Researcher: The target is uL15, a protein of the large ribosomal subunit, and the binder is a nanobody.

The target sequence is MRNFHVRKSHYWCPTINVEKIWSLIPEHVQRQYSTTKSKAPVIDVVQSGYHKVLGKGKLPKQPVIVKAKFFSKRAEEKIKKVGGACLLVA

The starting nanobody is QVQLQESGGGLVQAGGSLRLSCAASGSSLSDDIHGWYRQAPGKQREFVAISDGKNASYAGSVKGRFTISRDNAKNTVYLQMNSLEPEDTAVYYCNVIENYEMYWGQGTQVTVSA

Here is the predicted structure of the unmutated complex.
């Protein structure tokens, strides 16, 4: 008996830290972006099951556009510092 | 191959308004992320505004004064800039993200005099 709504916290988390947001896209795509600043992925963490983006850890010095329902102040600062942007979605 | 052309920049007195336009060709804007960045002399390019057509987010320094919008029929993105301050002086660049590619215009100069 599996129910998606009862899978919680220790295996699946609605929050994600900035250090992990790049893990939401395929590795070969990640390598492609590490070699050029003219590209920036759009990472919609809501599509990956997360609501909030928090600020733990470091981001690569590579632009990234992040869509989420919430950004902590630290997360927002780190995303903007690498040339990206934070887009709040409903 | 998206090509972007900004226009509408110029010299304006503090407290004035300008509307920047960004005409896109080579692709439709209807499904893309679009935004505005600016770069003052001697500074790094900084975020101003971003939108996916349903949602918009702004840099704190411009929130309440600037509005991003688009007209899909004209394939054009706008930045309405009100209550301009000398600190808003910069070259303004529009950008579009399509299929993970960032496309940039050449920029338009905005100068706000005291």
């Amino acid at each position: 008996m599996r129910n998606f709504h009862v899978r919680k916290s220790h295996y699946w988390c609605p929050t994600i830290n900035v250090e992990k947001i790049w893990s939401l896209i395929p590795e070969h795509v990640q390598r492609q972006y590490s070699t050029t600043k003219s590209k920036a992925p759009v990472i919609d963490v809501v599509q990956s099951g997360y609501h909030k983006v928090l600020g733990k850890g470091k981001l690569p010095k590579q632009p990234v556009i992040v869509k989420a329902k919430f950004f902590s102040k630290r997360a927002e600062e780190k995303i903007k510092k690498v040339g990206g942007a934070c887009l709040l979605v409903a | 191959q998206v090509q972007l052309q900004e226009s509408g920049g110029g010299l304006v007195q503090a407290g004035g308004s300008l509307r920047l336009s960004c005409a896109a060709s080579g692709s439709s804007l209807s499904d893309d992320i679009h935004g505005w960045y600016r770069q003052a002399p001697g500074k790094q390019r900084e975020f101003v505004a971003i939108s996916d057509g349903k949602n918009a987010s702004y840099a704190g320094s411009v929130k309440g004064r600037f509005t991003i919008s688009r007209d899909n029929a004209k394939n054009t993105v706008y930045l309405q800039m009100n209550s301009l301050e000398p600190e808003d002086t910069a070259v303004y660049y529009c950008n579009v993200i399509e299929n993970y590619e960032m496309y940039w215009g050449q920029g338009t100069q905005v100068t706000v005099s005291a």

What does the site look like?

Modeller: It centres on a hydrophobic strand surface, including the target's Val42, Ile65, Ala85 and Leu87, with Lys67 and Lys80 nearby. The nanobody's CDR2 lies against this surface, while CDR3 follows the target loop from Ser38 to Pro41. Numbering is sequential along each chain, without an antibody scheme. All structures and binding changes here are computed, not measured.

Researcher: In which direction does A56L push binding?

Modeller: Sharply downward, in the prediction. Ala56 in CDR2 only grazes the target's Leu87, and with leucine there is no reliable pose. The loop as it stands may be unable to accommodate the larger side chain.

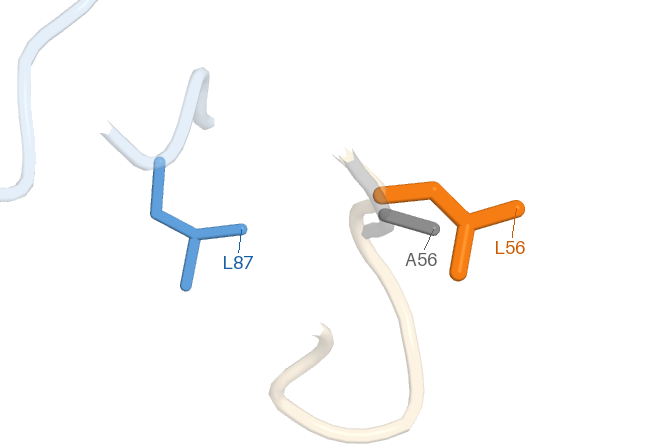
A56L beside target Leu87, with the old side chain gray, the new one orange and target residues blue. The close-ups each come from a single predicted structure, whose polar contacts are dashed; a bond that most other predictions lack is treated as absent in the text.

Researcher: Does N55R with S57T leave binding intact?

Modeller: No, predicted binding is severely impaired. In CDR2, Asn55 rests on the target's Leu87 and Val89, while Ser57 touches Leu87 and hydrogen-bonds to the backbone of Cys86 and Leu88. The variant has no dependable placement. Either long arginine or branched threonine could disturb that close fit.

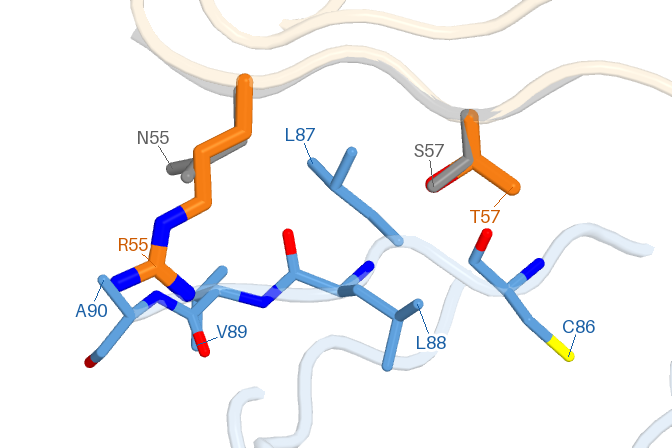
N55R and S57T laid onto the earlier design's pose, with target residues Cys86 to Ala90.

Researcher: Is the S51D variant a better binder than the current lead?

Modeller: No, it is predicted to be far poorer. Ser51 in CDR2 hardly reaches the target's Leu87, so lost contacts don't explain why the pose becomes uncertain. A charge here may unsettle the loop itself.

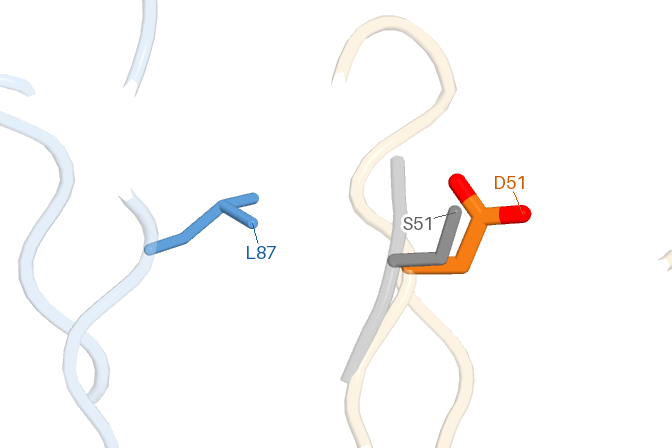
S51D laid onto the earlier design's pose, with target Leu87.

Researcher: Is D52Y with N55G harmful or helpful to the complex?

Modeller: Very harmful, as modelled. Asp52 in CDR2 forms a salt bridge with the target's Lys67 and leans on Leu87. Tyrosine cannot supply that charge, and glycine removes the side chain that meets Leu87 and Val89. Either loss might be why no convincing pose emerges.

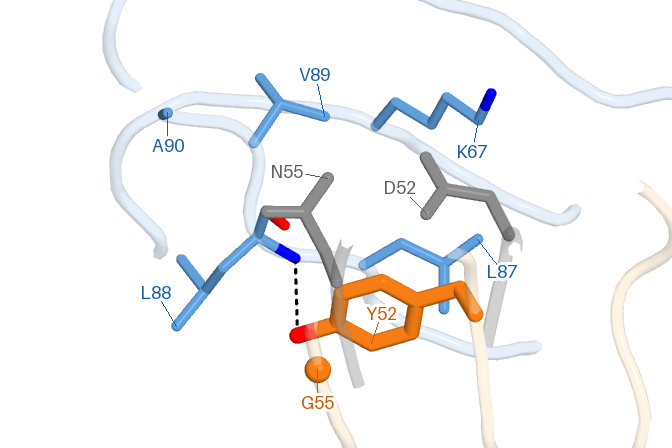
D52Y and N55G with target Lys67 and Leu87 to Ala90.

Researcher: How does binding shift, if at all, with I50M?

Modeller: It is predicted to shift far downward. Ile50 in CDR2 sits against the target's Ile65, Ala85 and Leu87, and the methionine variant cannot be placed with confidence. Both residues are hydrophobic, so the patch may prefer a compact, branched shape.

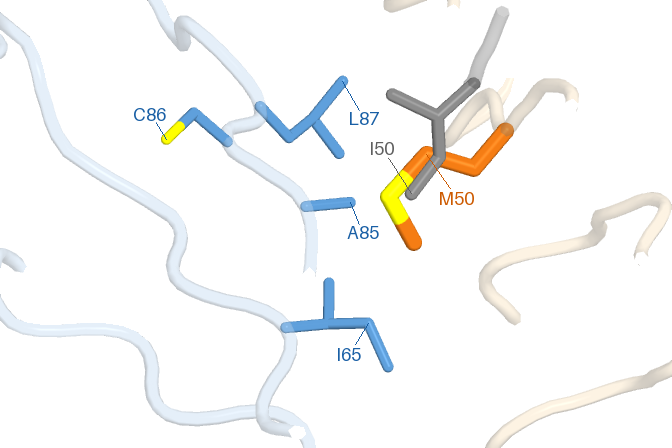
I50M with target Ile65, Ala85, Cys86 and Leu87.

Researcher: Which way do L29I and E101W together push binding?

Modeller: Upward, by the prediction, and this variant becomes the current lead. Position 29 in CDR1 has no lasting target contact before or after. In CDR3, Glu101 forms a salt bridge with the target's Lys39, whereas tryptophan lies across Thr36, Ser38 and Lys39. The broad ring plausibly outweighs an exposed charge pair, though the two replacements are not separated.

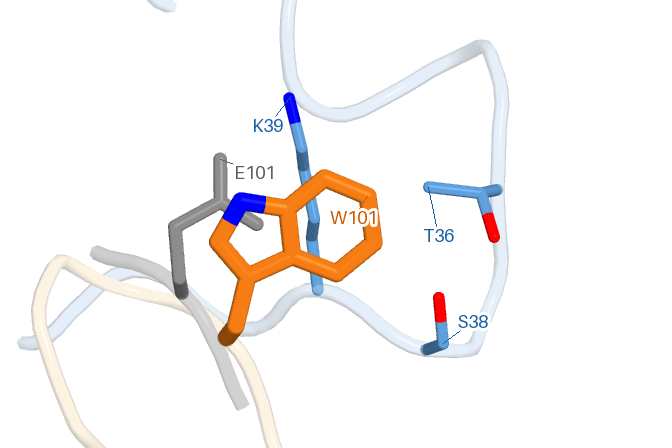
E101W with target Thr36, Ser38 and Lys39.

Researcher: Does binding stay intact with S57G and Y100N?

Modeller: No, it is expected to suffer badly. Ser57 touches the target's Leu87 and bonds to the Leu88 backbone. Tyr100 in CDR3 rests on the target's Tyr33 and Pro41 and shares a backbone hydrogen bond with Ala40. Trimming both side chains leaves no trustworthy pose, and the cause can't be assigned to either alone.

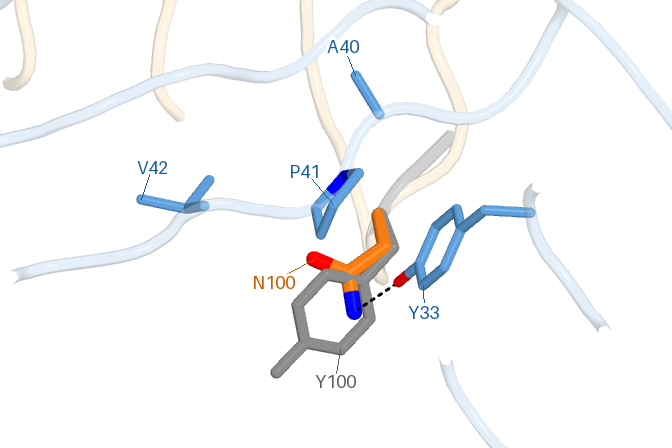
Y100N with target Tyr33, Ala40, Pro41 and Val42.

Researcher: Does I50V with A59E make a better binder than the current lead?

Modeller: No, the two are predicted to be on par, so the current lead stays. Ile50 here contacts the target's Ile65 and Leu87, while the shorter valine meets Ala85 and Leu87. At CDR2 position 59, glutamate turns a faint touch on the target's Lys80 into a salt bridge. The effects may cancel, or both may be small.

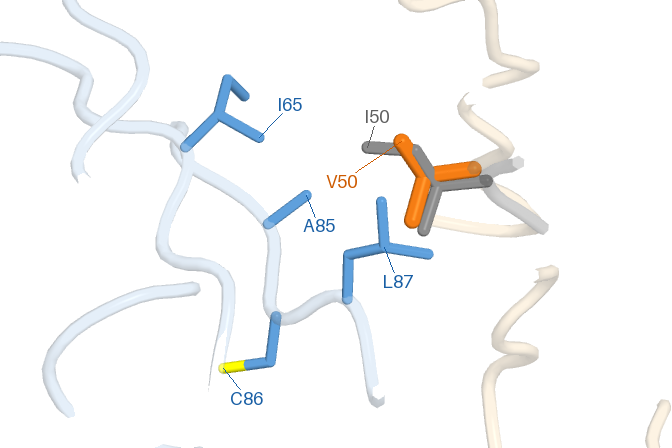
I50V with target Ile65, Ala85, Cys86 and Leu87.

Researcher: Is A56L harmful or helpful on the current lead?

Modeller: Strongly harmful, the model predicts. Ala56 still just brushes the target's Leu87, and leucine again gives no reliable pose. The CDR2 sequence around it is unchanged, so the same obstacle probably applies.

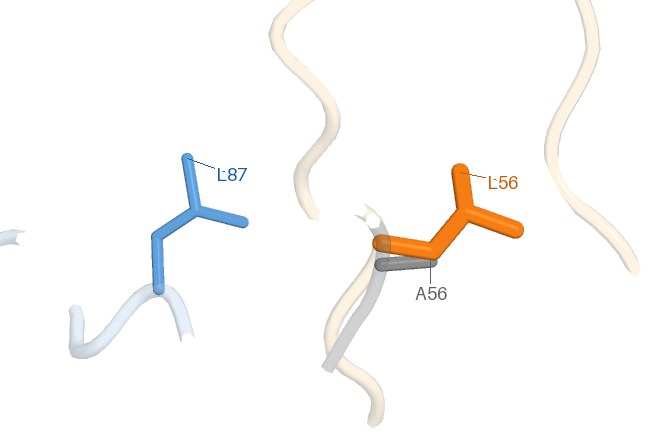
A56L with target Leu87.

Researcher: How does binding shift with Y100N alone?

Modeller: Predicted binding shifts upward, and this is now the current lead. Asparagine gives up the contact with the target's Pro41 but keeps both the packing on Tyr33 and the backbone bond with Ala40. It adds a hydrogen bond to Tyr33, and the nanobody's Asp52 now also packs against the target's Lys67. A small amide seems to suit this spot, which suggests the earlier pair's trouble involved Gly57.

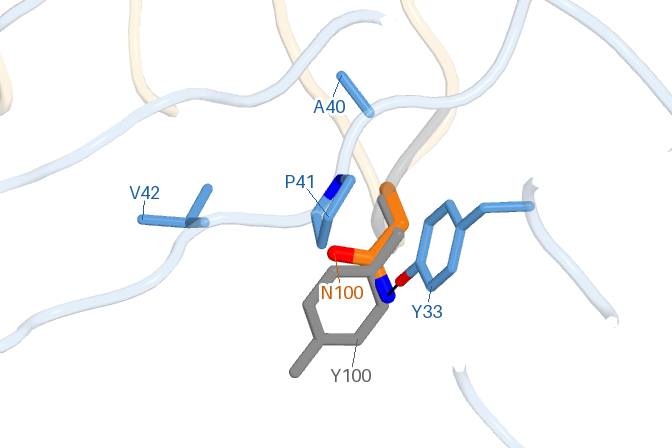
Y100N with target Tyr33, Ala40, Pro41 and Val42.

Researcher: In which direction do I50L and S57T move binding?

Modeller: Steeply downward, as computed. Where Ile50 sits firmly on the target's Ile65 and Leu87, leucine only skims them, along with Ala85 and Cys86. The nanobody's framework residue Phe47 also loses the target's Ala85. Thr57 keeps serine's contacts with Leu87 and Leu88, so the contacts point toward position 50 without proving it.

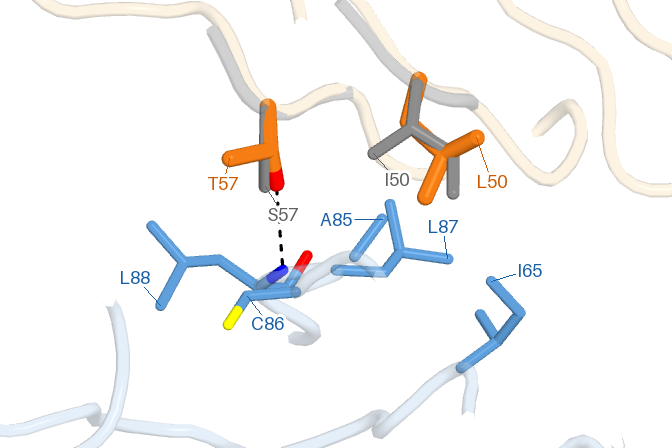
I50L and S57T with target Ile65 and Ala85 to Leu88.

Researcher: Does W101Y leave binding intact?

Modeller: No, it weakens predicted binding. Tyrosine still covers the target's Ser38 and Lys39 but loses Thr36. Tryptophan's larger ring system appears to span this loop better.

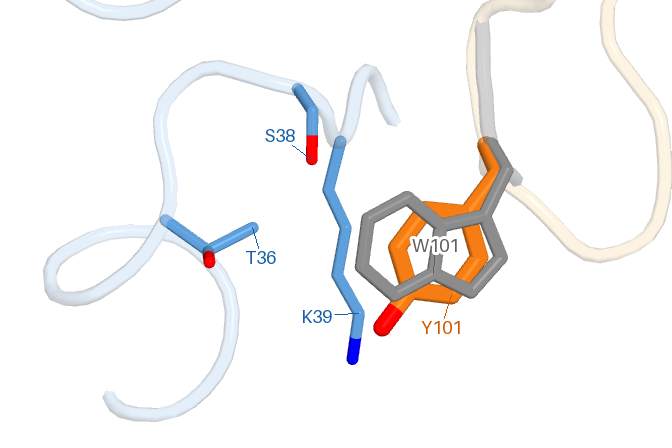
W101Y with target Thr36, Ser38 and Lys39.

Researcher: Is the variant with I50L and N55E a better binder than the current lead?

Modeller: No, a far poorer one in the prediction, with no settled pose. Ile50's hold on the target's Ile65 and Leu87 is altered again, and a charge replaces Asn55 against nonpolar Leu87 and Val89. Either could be responsible.

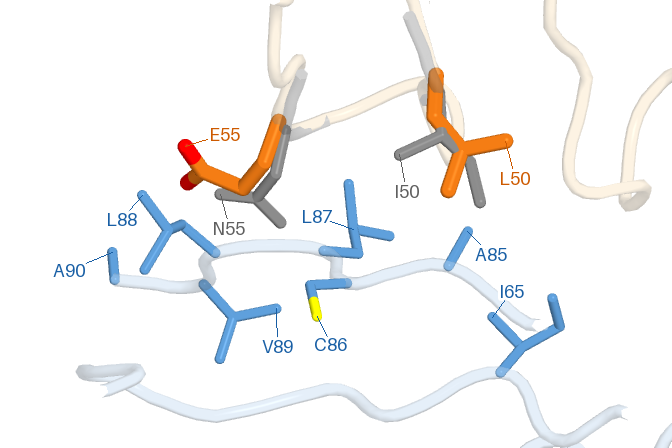
N55E and I50L with target Ile65 and Ala85 to Ala90.

Researcher: Is S57P harmful or helpful?

Modeller: It is modelled as very harmful, and the pose becomes uncertain. Proline has no hydrogen-bond donor to replace Ser57's link to the target's Leu88 backbone. Its ring also restricts the backbone, which may keep CDR2 from settling beside Leu87.

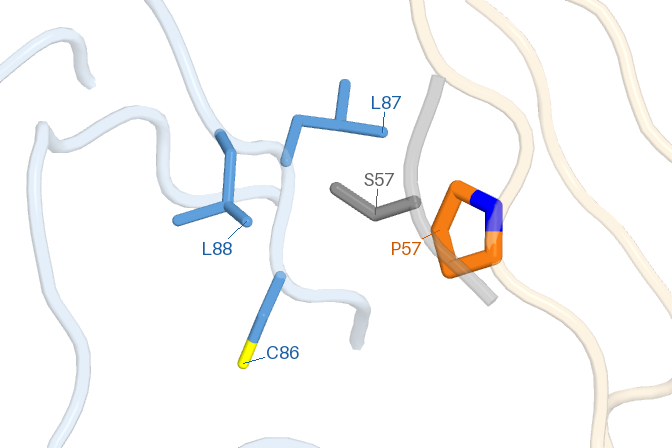
S57P with target Cys86, Leu87 and Leu88.

Researcher: How does binding respond to S57G with I97L?

Modeller: It rises in the prediction, making this the current lead. Gly57 loses serine's hydrogen bond and only brushes the target's Cys86 to Leu88. In CDR3, Ile97's packing on the target's Ile65 gives way to light touches on Ala40, Val42 and Ile65.

The gains lie elsewhere. The nanobody's Glu46 forms a salt bridge with the target's Lys80, Phe47 reaches Cys86, and the Gly60 backbone bonds to Glu76, although Asp52 no longer packs on Lys67. The nanobody seems to reseat itself. Since Gly57 and Asn100 fare badly together without Leu97, the combination probably matters.

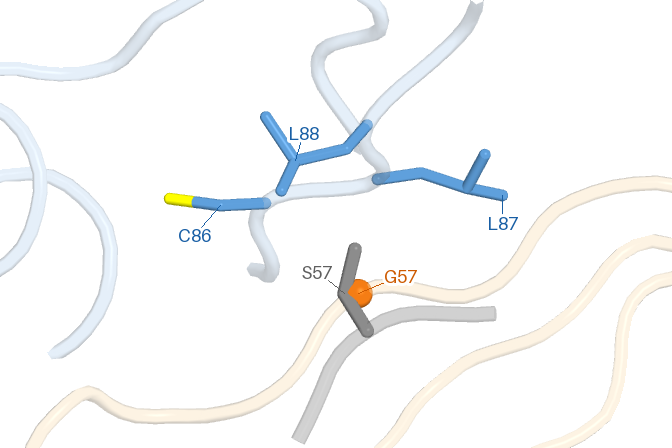
S57G with target Cys86, Leu87 and Leu88.

Researcher: Which way does A56L push binding on this lead?

Modeller: Upward, as predicted here, so it is carried forward. Ala56 now grazes the target's Leu88, and Leu56 forms a backbone-to-backbone hydrogen bond with it. The nanobody's Asn55 also gains packing on the target's Leu87. This replacement fares badly beside Ser57, so the flexible Gly57, perhaps with the shifted seating, may let the loop accommodate leucine and pair with the strand.

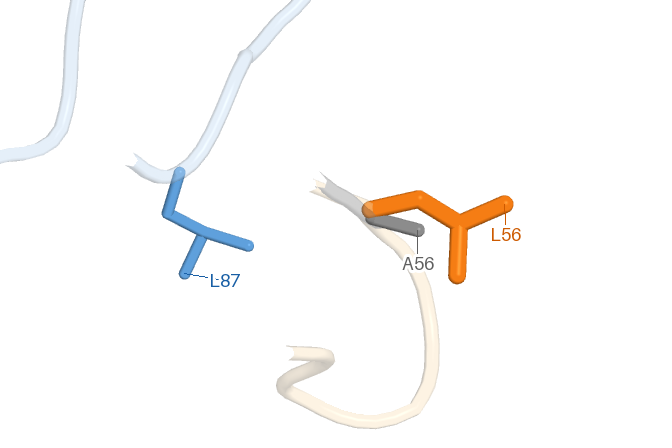
A56L with target Leu87.

Researcher: Which design is best overall?

Modeller: This last variant, carrying L29I, A56L, S57G, I97L, Y100N and E101W. It is predicted to bind far better than the start, with a confidently modelled interface.

Its sequence is QVQLQESGGGLVQAGGSLRLSCAASGSSISDDIHGWYRQAPGKQREFVAISDGKNLGYAGSVKGRFTISRDNAKNTVYLQMNSLEPEDTAVYYCNVLENNWMYWGQGTQVTVSA

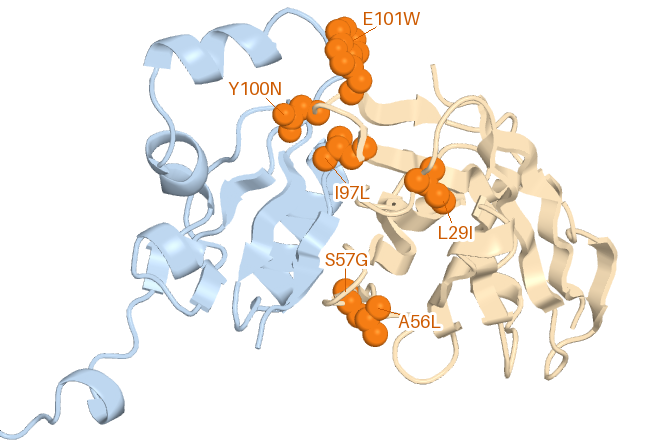
The final complex, with the target pale blue, the binder pale orange and side chains that differ from the start as orange spheres.

Researcher: What does this target want from a binder?

Modeller: The predictions favor a close hydrophobic fit on its strands, with the nanobody's Ile33 on Val42, Phe47 on Lys80, Ala85 and Cys86, and Ile50 on Ile65, Ala85 and Leu87. Around that, they favor acidic Asp52 and Glu46 facing the target's Lys67 and Lys80, and neutral Asn55 against Leu87 and Val89. Leu56 pairs with the target's Leu88 backbone, but is favored only with Gly57 and Leu97 present.

In CDR3, they favor a small amide at 100 beside the target's Tyr33 and a large aromatic at 101 across Thr36, Ser38 and Lys39. Asn100 and Met102 tie the loop to the target's Ala40 and Ser38 through backbone hydrogen bonds.

They argue against methionine at 50, aspartate at 51, proline at 57 and a smaller ring at 101. Leucine at 50, threonine at 57 and the replacements at 52 and 55 are also suspect, though seen only in pairs. CDR2 is the least forgiving region, and each replacement there has to be judged with its neighbours.